# Substitutions in an antibody Fv against ribosomal protein uL23

The binder covers a surface of large ribosomal subunit protein uL23, from a Candidatus Saccharibacteria bacterium, where exposed hydrophobic side chains lie beside a glutamate-rich C-terminal tail.

Target: MTPITLKPVITEKSMTMAAKGVYMFDVNPRANKPLIATAVKDQFKVDATQVRILIIKGKVKKFKGVEGQRKDKKRAYVTVKKGQKIAVFEINEEAK

Starting Fv: VH: QVQLQQSGPELVKPGVSVKISCKASGYDFDDDYIYWVKQRPGQGLEWIGWILPGFGVTKYNEKFKGKATLTADTSSSTASMQLSSLTSEDSAVYFCARLSRGAFDYWGQGTSVTVSS VL: DIVLTQSPASLAVSLGQRATISCRASESHSSSRRTTFNWYQQKPGQPPKLLIYRASNLASGIPARFSGSGSRTDFTLTINPVEADDVATYYCQQLKGVLATFGSGTKLEIK

In silico complex, binder last:
Amino acid sequence: MTPITLKPVITEKSMTMAAKGVYMFDVNPRANKPLIATAVKDQFKVDATQVRILIIKGKVKKFKGVEGQRKDKKRAYVTVKKGQKIAVFEINEEAK
Amino acid sequence: QVQLQQSGPELVKPGVSVKISCKASGYDFDDDYIYWVKQRPGQGLEWIGWILPGFGVTKYNEKFKGKATLTADTSSSTASMQLSSLTSEDSAVYFCARLSRGAFDYWGQGTSVTVSS
Amino acid sequence: DIVLTQSPASLAVSLGQRATISCRASESHSSSRRTTFNWYQQKPGQPPKLLIYRASNLASGIPARFSGSGSRTDFTLTINPVEADDVATYYCQQLKGVLATFGSGTKLEIK
């Protein structure tokens, strides 16, 4: 089984969402809700109660006179079980 | 024991690039942010950017975009910073530091970069 | 942008006296989970050393004569009593999320 890539999105907004139990990741294109929930449990030892997926369309851009489109990004918003946290987003918390 | 060991001092000419390394030991390198900080002689501390090594996520102080490039090699537990197009303004001591629990609890010993003609 | 203003820029204190260093942030720190405030000591030729984290917590191995206090925009480092080993430059630092800002520094000397 191909591993699902979970790349944390680290911004002021995503850190605010993390305080509410919602964690933002950029994921590989084949990821779907069940695969993301499994990957989150395996990699971060937390239980996803909801997974939402957003496709961010790539912009059309010219480079050296050649028209191209940047790749789409697949972004996941993972709500975790109450009381659970993902450490890379919880930089002010004591280590467990 | 947590340790951040930086590469040695650099004396370089204007216009070249330099790469500073920061080798981590004694903790899980992949999961903690590494910050880079500049200190010019007799002056204060200025953050350059950070990297989250296990994920390759970076963020730069706007002042240092185009000047600094941050990378990490998780297999050797080494974070690196490349400084490009060096000028005399880049002469400084550069530190790496680990972020833990909202503070920089461990720092590298610093790497002196001197840009001279 | 956040600016941390330290006062005084330099301070001369007799051994055994109390030293007080102030740090003021230009913006409020109302989001407590994502904002921390720290103090560092730096001696010449050395990296900074963490003294106080999250405004008032003493870092491991730091003597109890160092203490931190304050909230919102105003923070204080207190050294009581001052000893000869305390000659150094002291920096406040704010972390808002992952954004780090350092204060201008305060040089402590023994008079």
């Amino acid at each position: 089984m191909t591993p699902i890539t979970l790349k944390p999105v680290i911004t002021e907004k995503s850190m605010t969402m993390a305080a509410k139990g919602v964690y933002m990741f950029d994921v590989n294109p084949r990821a779907n809700k069940p695969l993301i929930a499994t990957a989150v449990k395996d990699q971060f030892k937390v239980d996803a109660t909801q997974v939402r997926i957003l496709i961010i369309k790539g912009k059309v851009k010219k480079f050296k006179g050649v028209e191209g489109q940047r790749k789409d990004k697949k972004r996941a918003y993972v709500t975790v079980k109450k009381g659970q946290k993902i450490a890379v987003f919880e930089i002010n918390e004591e280590a467990k | 024991q947590v340790q951040l060991q930086q590469s040695g001092p650099e004396l370089v000419k204007p216009g070249v690039s330099v790469k500073i390394s920061c080798k981590a030991s004694g903790y899980d390198f992949d999961d903690d942010y590494i910050y880079w900080v500049k200190q010019r002689p007799g002056q204060g501390l200025e953050w350059i950017g950070w990297i989250l090594p296990g994920f390759g996520v970076t963020k730069y102080n706007e002042k240092f975009k185009g000047k600094a490039t941050l990378t990490a090699d998780t297999s050797s537990s080494t974070a690196s910073m490349q400084l490009s197009s060096l000028t005399s303004e880049d002469s400084a001591v550069y530190f790496c530091a680990r972020l833990s629990r909202g503070a920089f609890d461990y720092w590298g010993q610093g790497t002196s970069v001197t840009v001279s003609s | 942008d956040i600016v941390l203003t330290q006062s005084p820029a330099s301070l001369a204190v007799s051994l055994g006296q109390r030293a007080t260093i102030s740090c003021r942030a230009s913006e409020s720190h109302s989001s407590s989970r994502r904002t921390t405030f720290n103090w560092y000591q730096q001696k010449p030729g050395q990296p900074p050393k963490l003294l106080i984290y999250r405004a008032s917590n003493l870092a491991s191995g730091i003597p109890a004569r160092f203490s931190g206090s304050g909230s919102r925009t105003d923070f204080t480092l207190t050294i009581n009593p001052v000893e000869a080993d305390d000659v150094a430059t002291y920096y406040c630092q704010q972390l808002k999320g992952v954004l780090a800002t350092f204060g201008s520094g305060t040089k402590l000397e023994i008079k």

All structures here are computed, as is every judgment of whether binding rises, falls or holds; nothing is measured. Binder residues carry H: or L: for the heavy or light chain, numbered sequentially along each, and target residues have no prefix. Each mutant is built on and compared with the incumbent, the best design so far.

## L: valine 98 to leucine

L:Val98, in CDR-L3, rests against Ile10. Bearing leucine here, the binder is predicted to bind less strongly. The longer side chain meets Ile91 instead, and L:Arg34 gains a salt bridge with Glu12. Valine's compact shape probably suits Ile10 better, and it stays.

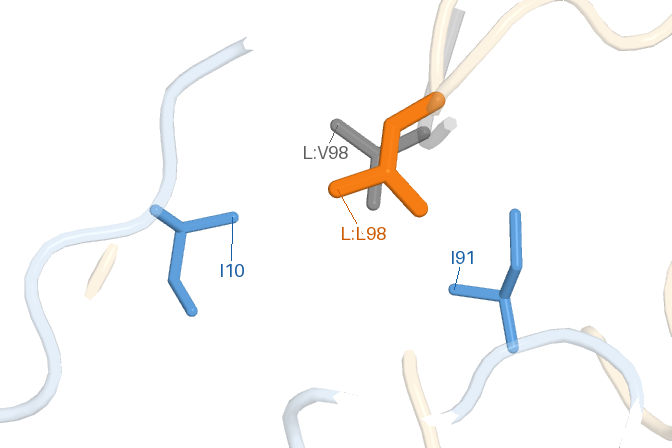
L: valine 98 to leucine near Ile10 and Ile91, with the old side chain gray, the new one orange and target residues blue. These views use one predicted model apiece and draw its polar contacts as dashes; the description keeps to bonds found in a majority of the models.

## H: leucine 99 to glycine

H:Leu99, in CDR-H3, lies against Ile91. In the modelled complex, glycine is an affinity-reducing change. It only grazes Ile91, and H:Arg101 loses its packing with Glu94. New light-chain contacts with Met15, Ala19 and Glu94 apparently cannot replace the hydrophobic cover, so leucine is kept.

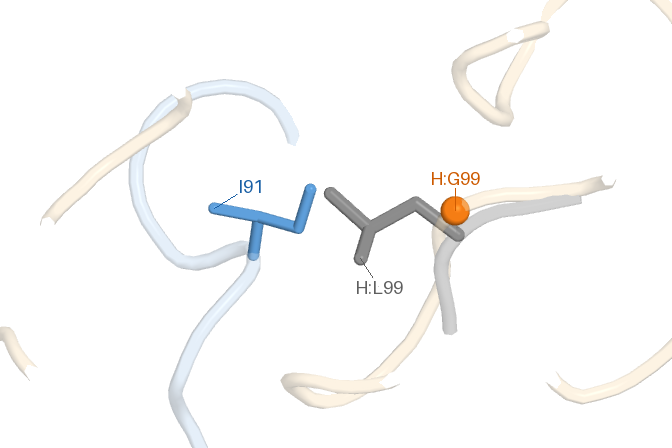
H: leucine 99 to glycine beside Ile91.

## L: arginine 33 to tyrosine

L:Arg33, in CDR-L1, brushes Asn92. If we introduce tyrosine, we can expect steady binding. The ring just reaches Thr16, while L:Arg34 leaves Met15. Neither side chain seems to contribute much, and the incumbent stands.

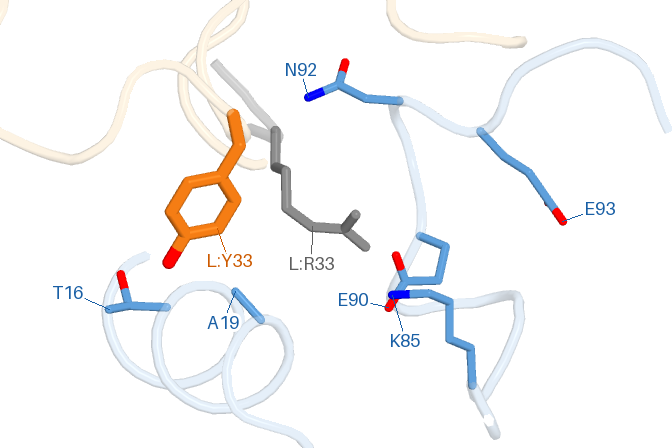
L: arginine 33 to tyrosine, with target residues including Thr16 and Asn92.

## H: phenylalanine 55 to tyrosine

H:Phe55, in CDR-H2, sits against Pro8 and Phe44. With tyrosine, the binder's predicted strength is about unchanged. The ring keeps both partners, and L:Val98 picks up Ile91. The added hydroxyl appears tolerated but unhelpful, so phenylalanine remains.

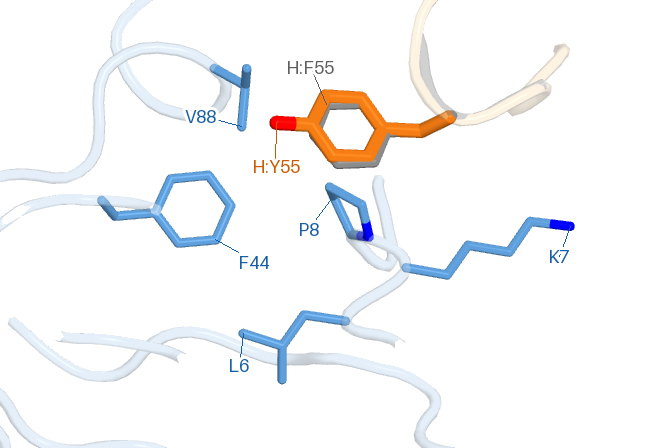
H: phenylalanine 55 to tyrosine near Pro8 and Phe44.

## L: leucine 95 to lysine

L:Leu95, in CDR-L3, contacts Ile91. The lysine variant is computed to reduce affinity. It hardly reaches Ile91, and a charged group is probably a poor neighbor for that nonpolar side chain. Leucine stays.

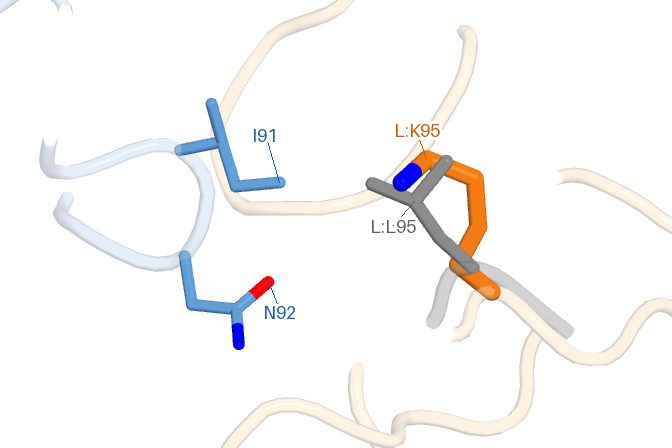
L: leucine 95 to lysine near Ile91 and Asn92.

## H: tyrosine 33 to methionine

H:Tyr33, in CDR-H1, hydrogen-bonds to the Val88 backbone and leans against Ile91. If we introduce methionine, the prediction is much looser binding. No reliable bound arrangement emerges. Methionine is hydrophobic but offers neither a rigid ring nor a hydroxyl, which may explain the loss, and it is dropped.

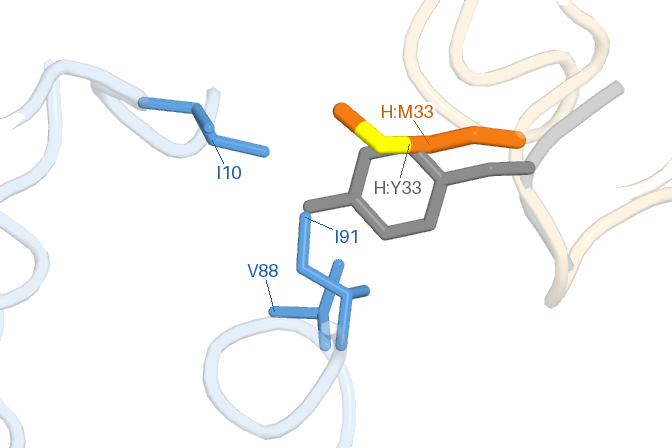
H: tyrosine 33 to methionine, with Ile10, Val88 and Ile91.

## H: tyrosine 33 to valine

This substitution replaces the same tyrosine, the partner of Val88 and Ile91, with a short, branched side chain. Bearing valine, the binder is predicted to bind far less strongly. Its placement is again uncertain. Valine presumably cannot span the space the ring fills, so tyrosine stays.

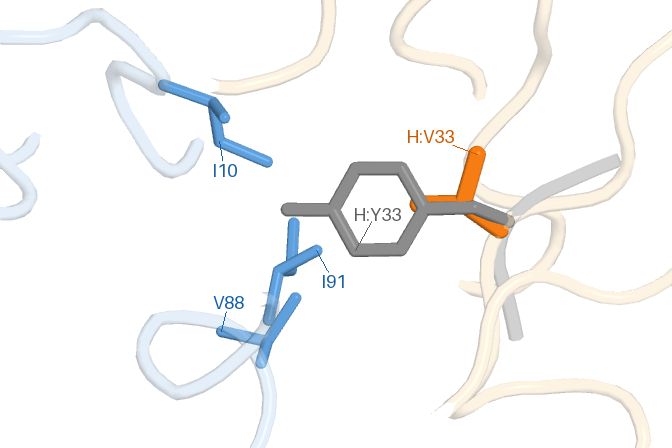
H: tyrosine 33 to valine, with Ile10, Val88 and Ile91.

## H: aspartate 31 to tryptophan

H:Asp31, in CDR-H1, makes only glancing contact with Val88. In the modelled complex, tryptophan is an affinity-enhancing change. Its indole settles against Phe44 and Val88, and L:Arg34 gains a hydrogen bond to Thr16. A broad ring likely buries hydrophobic surface that the small carboxylate leaves uncovered. This mutant becomes the incumbent.

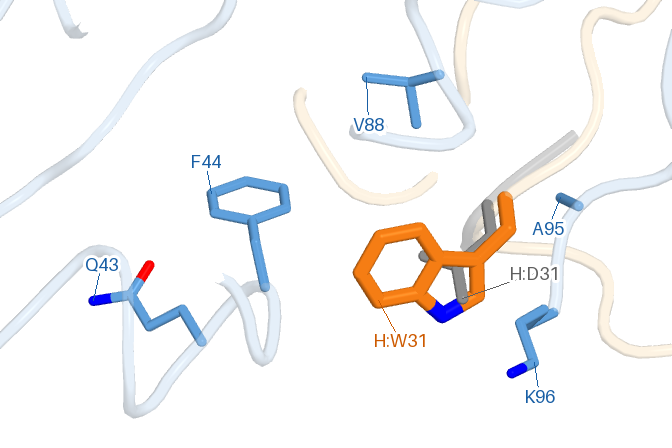
H: aspartate 31 to tryptophan, with target residues including Phe44 and Val88.

## H: arginine 101 to asparagine

H:Arg101, in CDR-H3, runs alongside Asn92 and Glu94 in the tail. If we introduce asparagine, we can expect much looser binding. It hydrogen-bonds to the Ala95 backbone, but the binder shifts. L:Arg34 loses Met15 and Thr16, and Ile91 trades L:Leu95 for H:Tyr33 and L:Val98. Arginine's length and charge may hold the acidic tail in place, and it is retained.

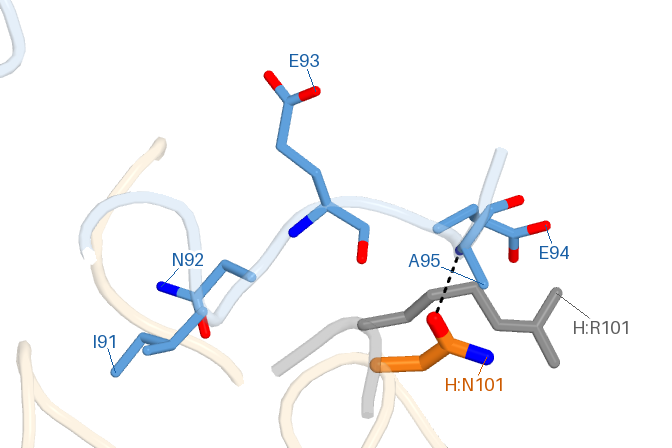
H: arginine 101 to asparagine beside Ile91 through Ala95.

## L: threonine 36 to glutamine

L:Thr36, in CDR-L1, lightly touches Asn92 in the incumbent. With glutamine, the binder is predicted to bind about as strongly. The amide hydrogen-bonds to Asn92, L:Arg54 forms a salt bridge with Glu94, and L:Arg34 exchanges Thr16 for the Phe89 backbone. Such polar contacts may gain little over contact with water. Threonine stays.

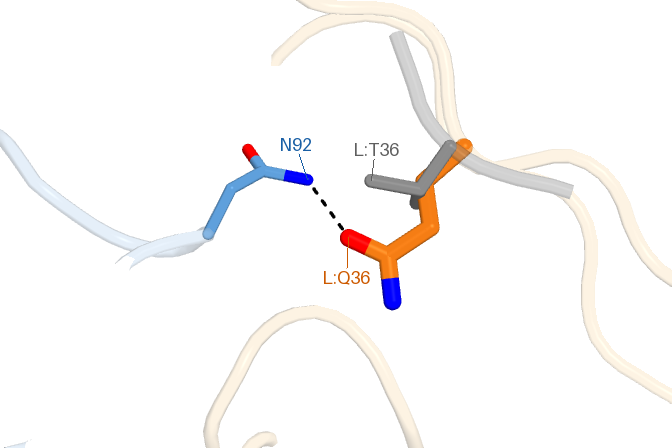
L: threonine 36 to glutamine beside Asn92.

## H: tyrosine 33 to alanine

In the incumbent, H:Tyr33 lies against Ile10 and keeps its hydrogen bond to the Val88 backbone. The alanine variant is computed to reduce affinity sharply, and it yields no dependable model of the complex. Like methionine and valine, it removes ring and hydroxyl together, so their separate contributions remain unknown. Tyrosine is kept.

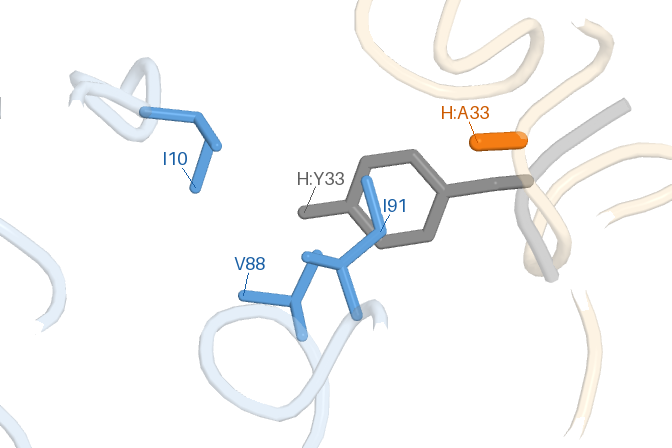
H: tyrosine 33 to alanine, with Ile10, Val88 and Ile91.

## H: arginine 101 to tyrosine

Here an aromatic ring replaces the arginine that contacts Asn92 and Glu94. If we introduce it, the prediction is much looser binding. Tyrosine lies along Glu93, Glu94 and Ala95, while CDR-L1 loses hydrogen bonds to Asn92 and Thr16 and gains a salt bridge with Glu90. Both small and large neutral replacements fare badly, suggesting that positive charge matters. Arginine stays.

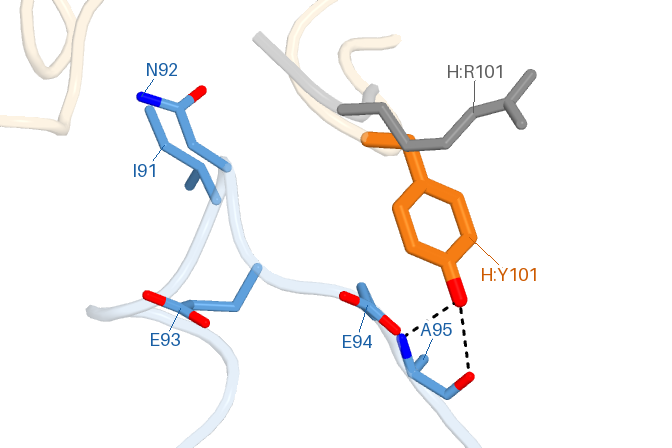
H: arginine 101 to tyrosine beside Ile91 through Ala95.

## H: phenylalanine 55 to leucine

H:Phe55 still covers Pro8 and Phe44. Bearing leucine, the binder is predicted to bind far less strongly, and it cannot be placed on the target with confidence. Since tyrosine is tolerated, this site probably needs a flat aromatic face as well as hydrophobicity. The incumbent stands.

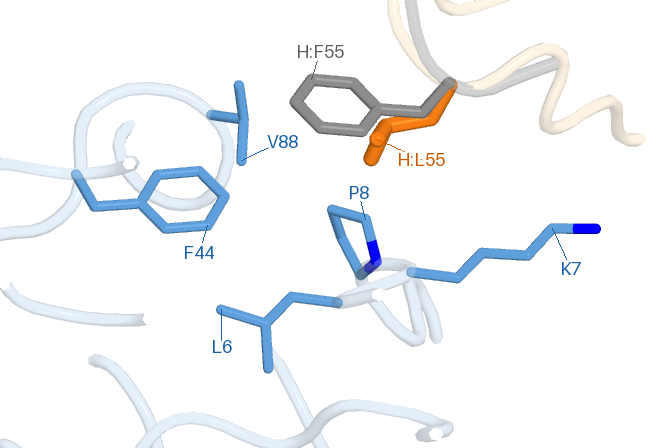
H: phenylalanine 55 to leucine, laid onto the incumbent's pose near Pro8 and Phe44.

## L: arginine 34 to leucine and L: glycine 97 to valine

L:Arg34, in CDR-L1, contacts Met15 and hydrogen-bonds to Thr16, while L:Gly97, in CDR-L3, skims Glu12 and Ile91. In the modelled complex, the pair enhances affinity. L:Leu34 keeps Met15 and L:Val97 nestles against Glu12 and Met15, although L:Leu95 loses Ile91. Nonpolar cover around the methionine is a plausible cause, but neither substitution can be credited alone. Both enter the incumbent.

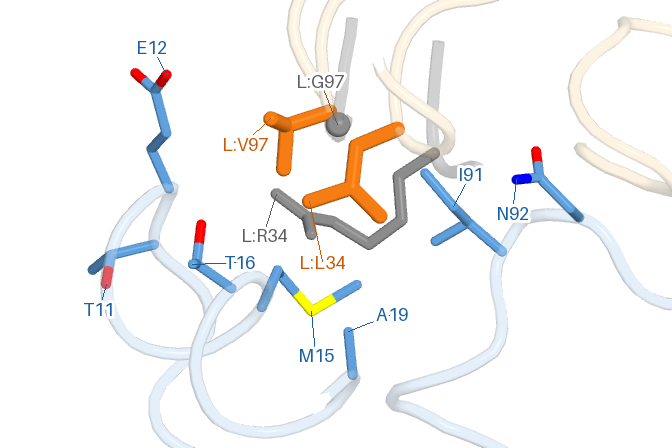
L: arginine 34 to leucine and L: glycine 97 to valine, with target residues including Glu12, Met15 and Thr16.

## L: lysine 96 to aspartate

L:Lys96, in CDR-L3, forms a salt bridge with Glu12 in the starting design but now only brushes it. If we introduce aspartate, we can expect looser binding. It makes no lasting target contact. Reversing the charge near a glutamate probably turns attraction into repulsion, so lysine remains.

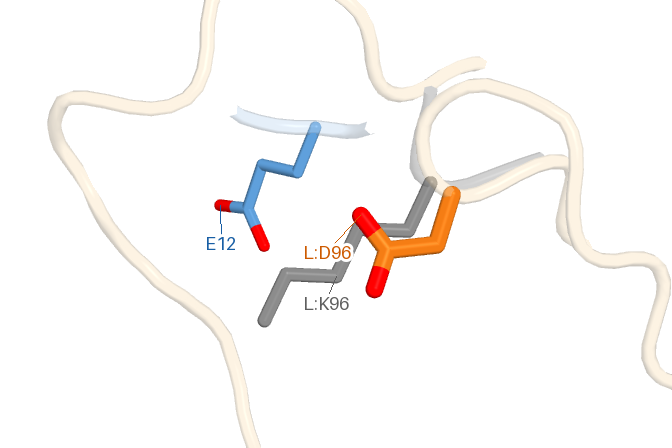
L: lysine 96 to aspartate near Glu12.

## L: valine 97 to phenylalanine

L:Val97 rests against Glu12 and Met15. With phenylalanine, the binder's predicted strength is about the same. The ring keeps both partners, and neighboring CDR-L3 residues gain Ile91 and Met15. However, H:Trp31 and H:Phe55 lose Val88, and H:Leu99 loses Ile91. The bulk seems merely to redistribute packing, and valine stays.

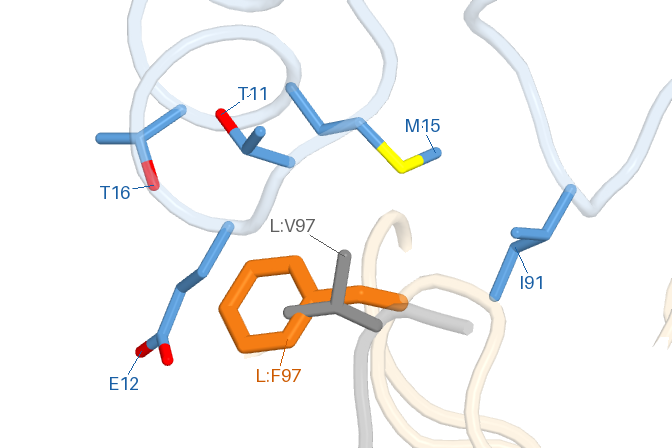
L: valine 97 to phenylalanine, with target residues including Glu12, Met15 and Ile91.

## L: arginine 33 to glutamine and L: arginine 54 to tyrosine

L:Arg33 makes a backbone hydrogen bond with Asn92, which L:Arg54, in CDR-L2, touches lightly. Together, the substitutions are computed to reduce affinity sharply. L:Gln33 only grazes Asn92, whereas L:Tyr54 lies along Asn92 through Glu94 and hydrogen-bonds to the Asn92 and Glu93 backbone. These added contacts do not explain the loss. Removing positive charge beside the acidic tail might, though neither substitution is isolated. Both arginines stay.

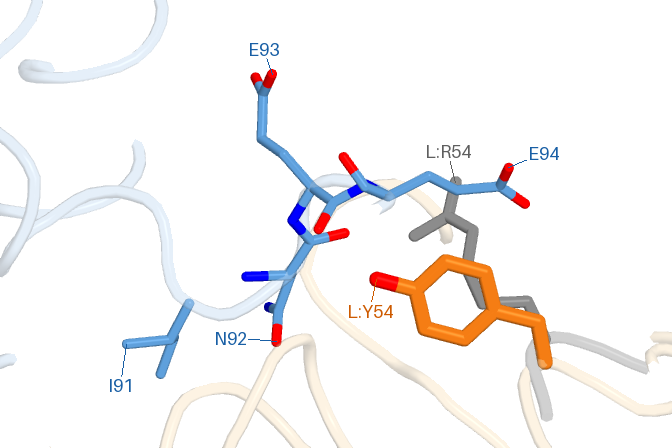
L: arginine 54 to tyrosine beside Ile91 through Glu94.

## H: aspartate 32 to serine

H:Asp32, in CDR-H1, sits against Ala95. If we introduce serine, the prediction is tighter binding. Serine scarcely touches Ala95, while neighboring H:Trp31 gains Ala87. Removing a negative charge near the tail's glutamates may help, as may better seating of the tryptophan. This mutant becomes the incumbent.

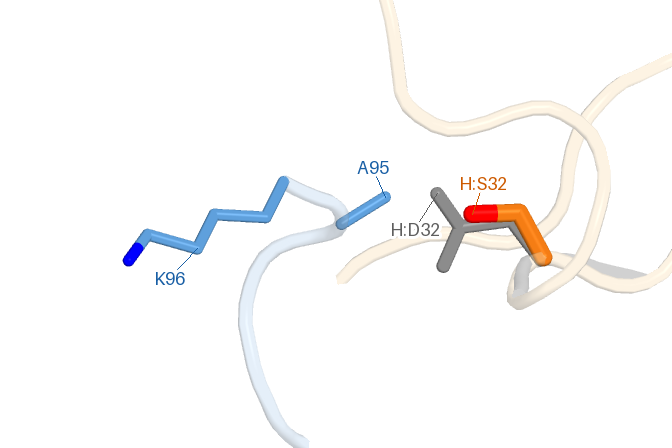
H: aspartate 32 to serine near Ala95 and Lys96.

## The resulting design

The best design overall carries H:Trp31, H:Ser32, L:Leu34 and L:Val97. It is predicted to bind far more strongly than the starting Fv, with a confidently modelled interface.

Final Fv: VH: QVQLQQSGPELVKPGVSVKISCKASGYDFDWSYIYWVKQRPGQGLEWIGWILPGFGVTKYNEKFKGKATLTADTSSSTASMQLSSLTSEDSAVYFCARLSRGAFDYWGQGTSVTVSS VL: DIVLTQSPASLAVSLGQRATISCRASESHSSSRLTTFNWYQQKPGQPPKLLIYRASNLASGIPARFSGSGSRTDFTLTINPVEADDVATYYCQQLKVVLATFGSGTKLEIK

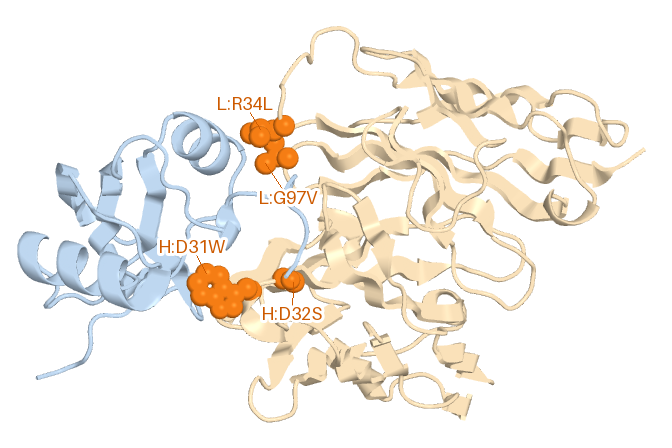
The final complex, with the target pale blue, the binder pale orange and side chains that differ from the start as orange spheres.

## What this target wants

The predictions favor aromatic side chains over the hydrophobic surface. H:Tyr33 contacts Ile10 and Ile91 while hydrogen-bonding to the Val88 backbone, and no tested replacement approaches it. Phenylalanine or tyrosine at H:55 covers Pro8 and Phe44, and H:Trp31 extends that cover across Phe44, Ala87 and Val88.

Aliphatic side chains are favored nearby: leucine at H:99 for Ile91, leucine over lysine at L:95, valine at L:98 for Ile10, and the L:Leu34 and L:Val97 pair around Met15. Extra bulk brings no predicted gain at L:97 and a loss at L:98.

Near the acidic residues, the predictions favor keeping H:Arg101 by the tail, L:Lys96 by Glu12, and at least one of L:Arg33 and L:Arg54, with neutral serine at H:32. CDR-H3 also holds the tail through backbone hydrogen bonds from H:Arg101 and H:Gly102. The changes to avoid are removing the rings at H:33 or H:55, stripping positive charge from beside the tail, placing aspartate near the target's glutamates, and counting on a new hydrogen bond alone to strengthen predicted binding.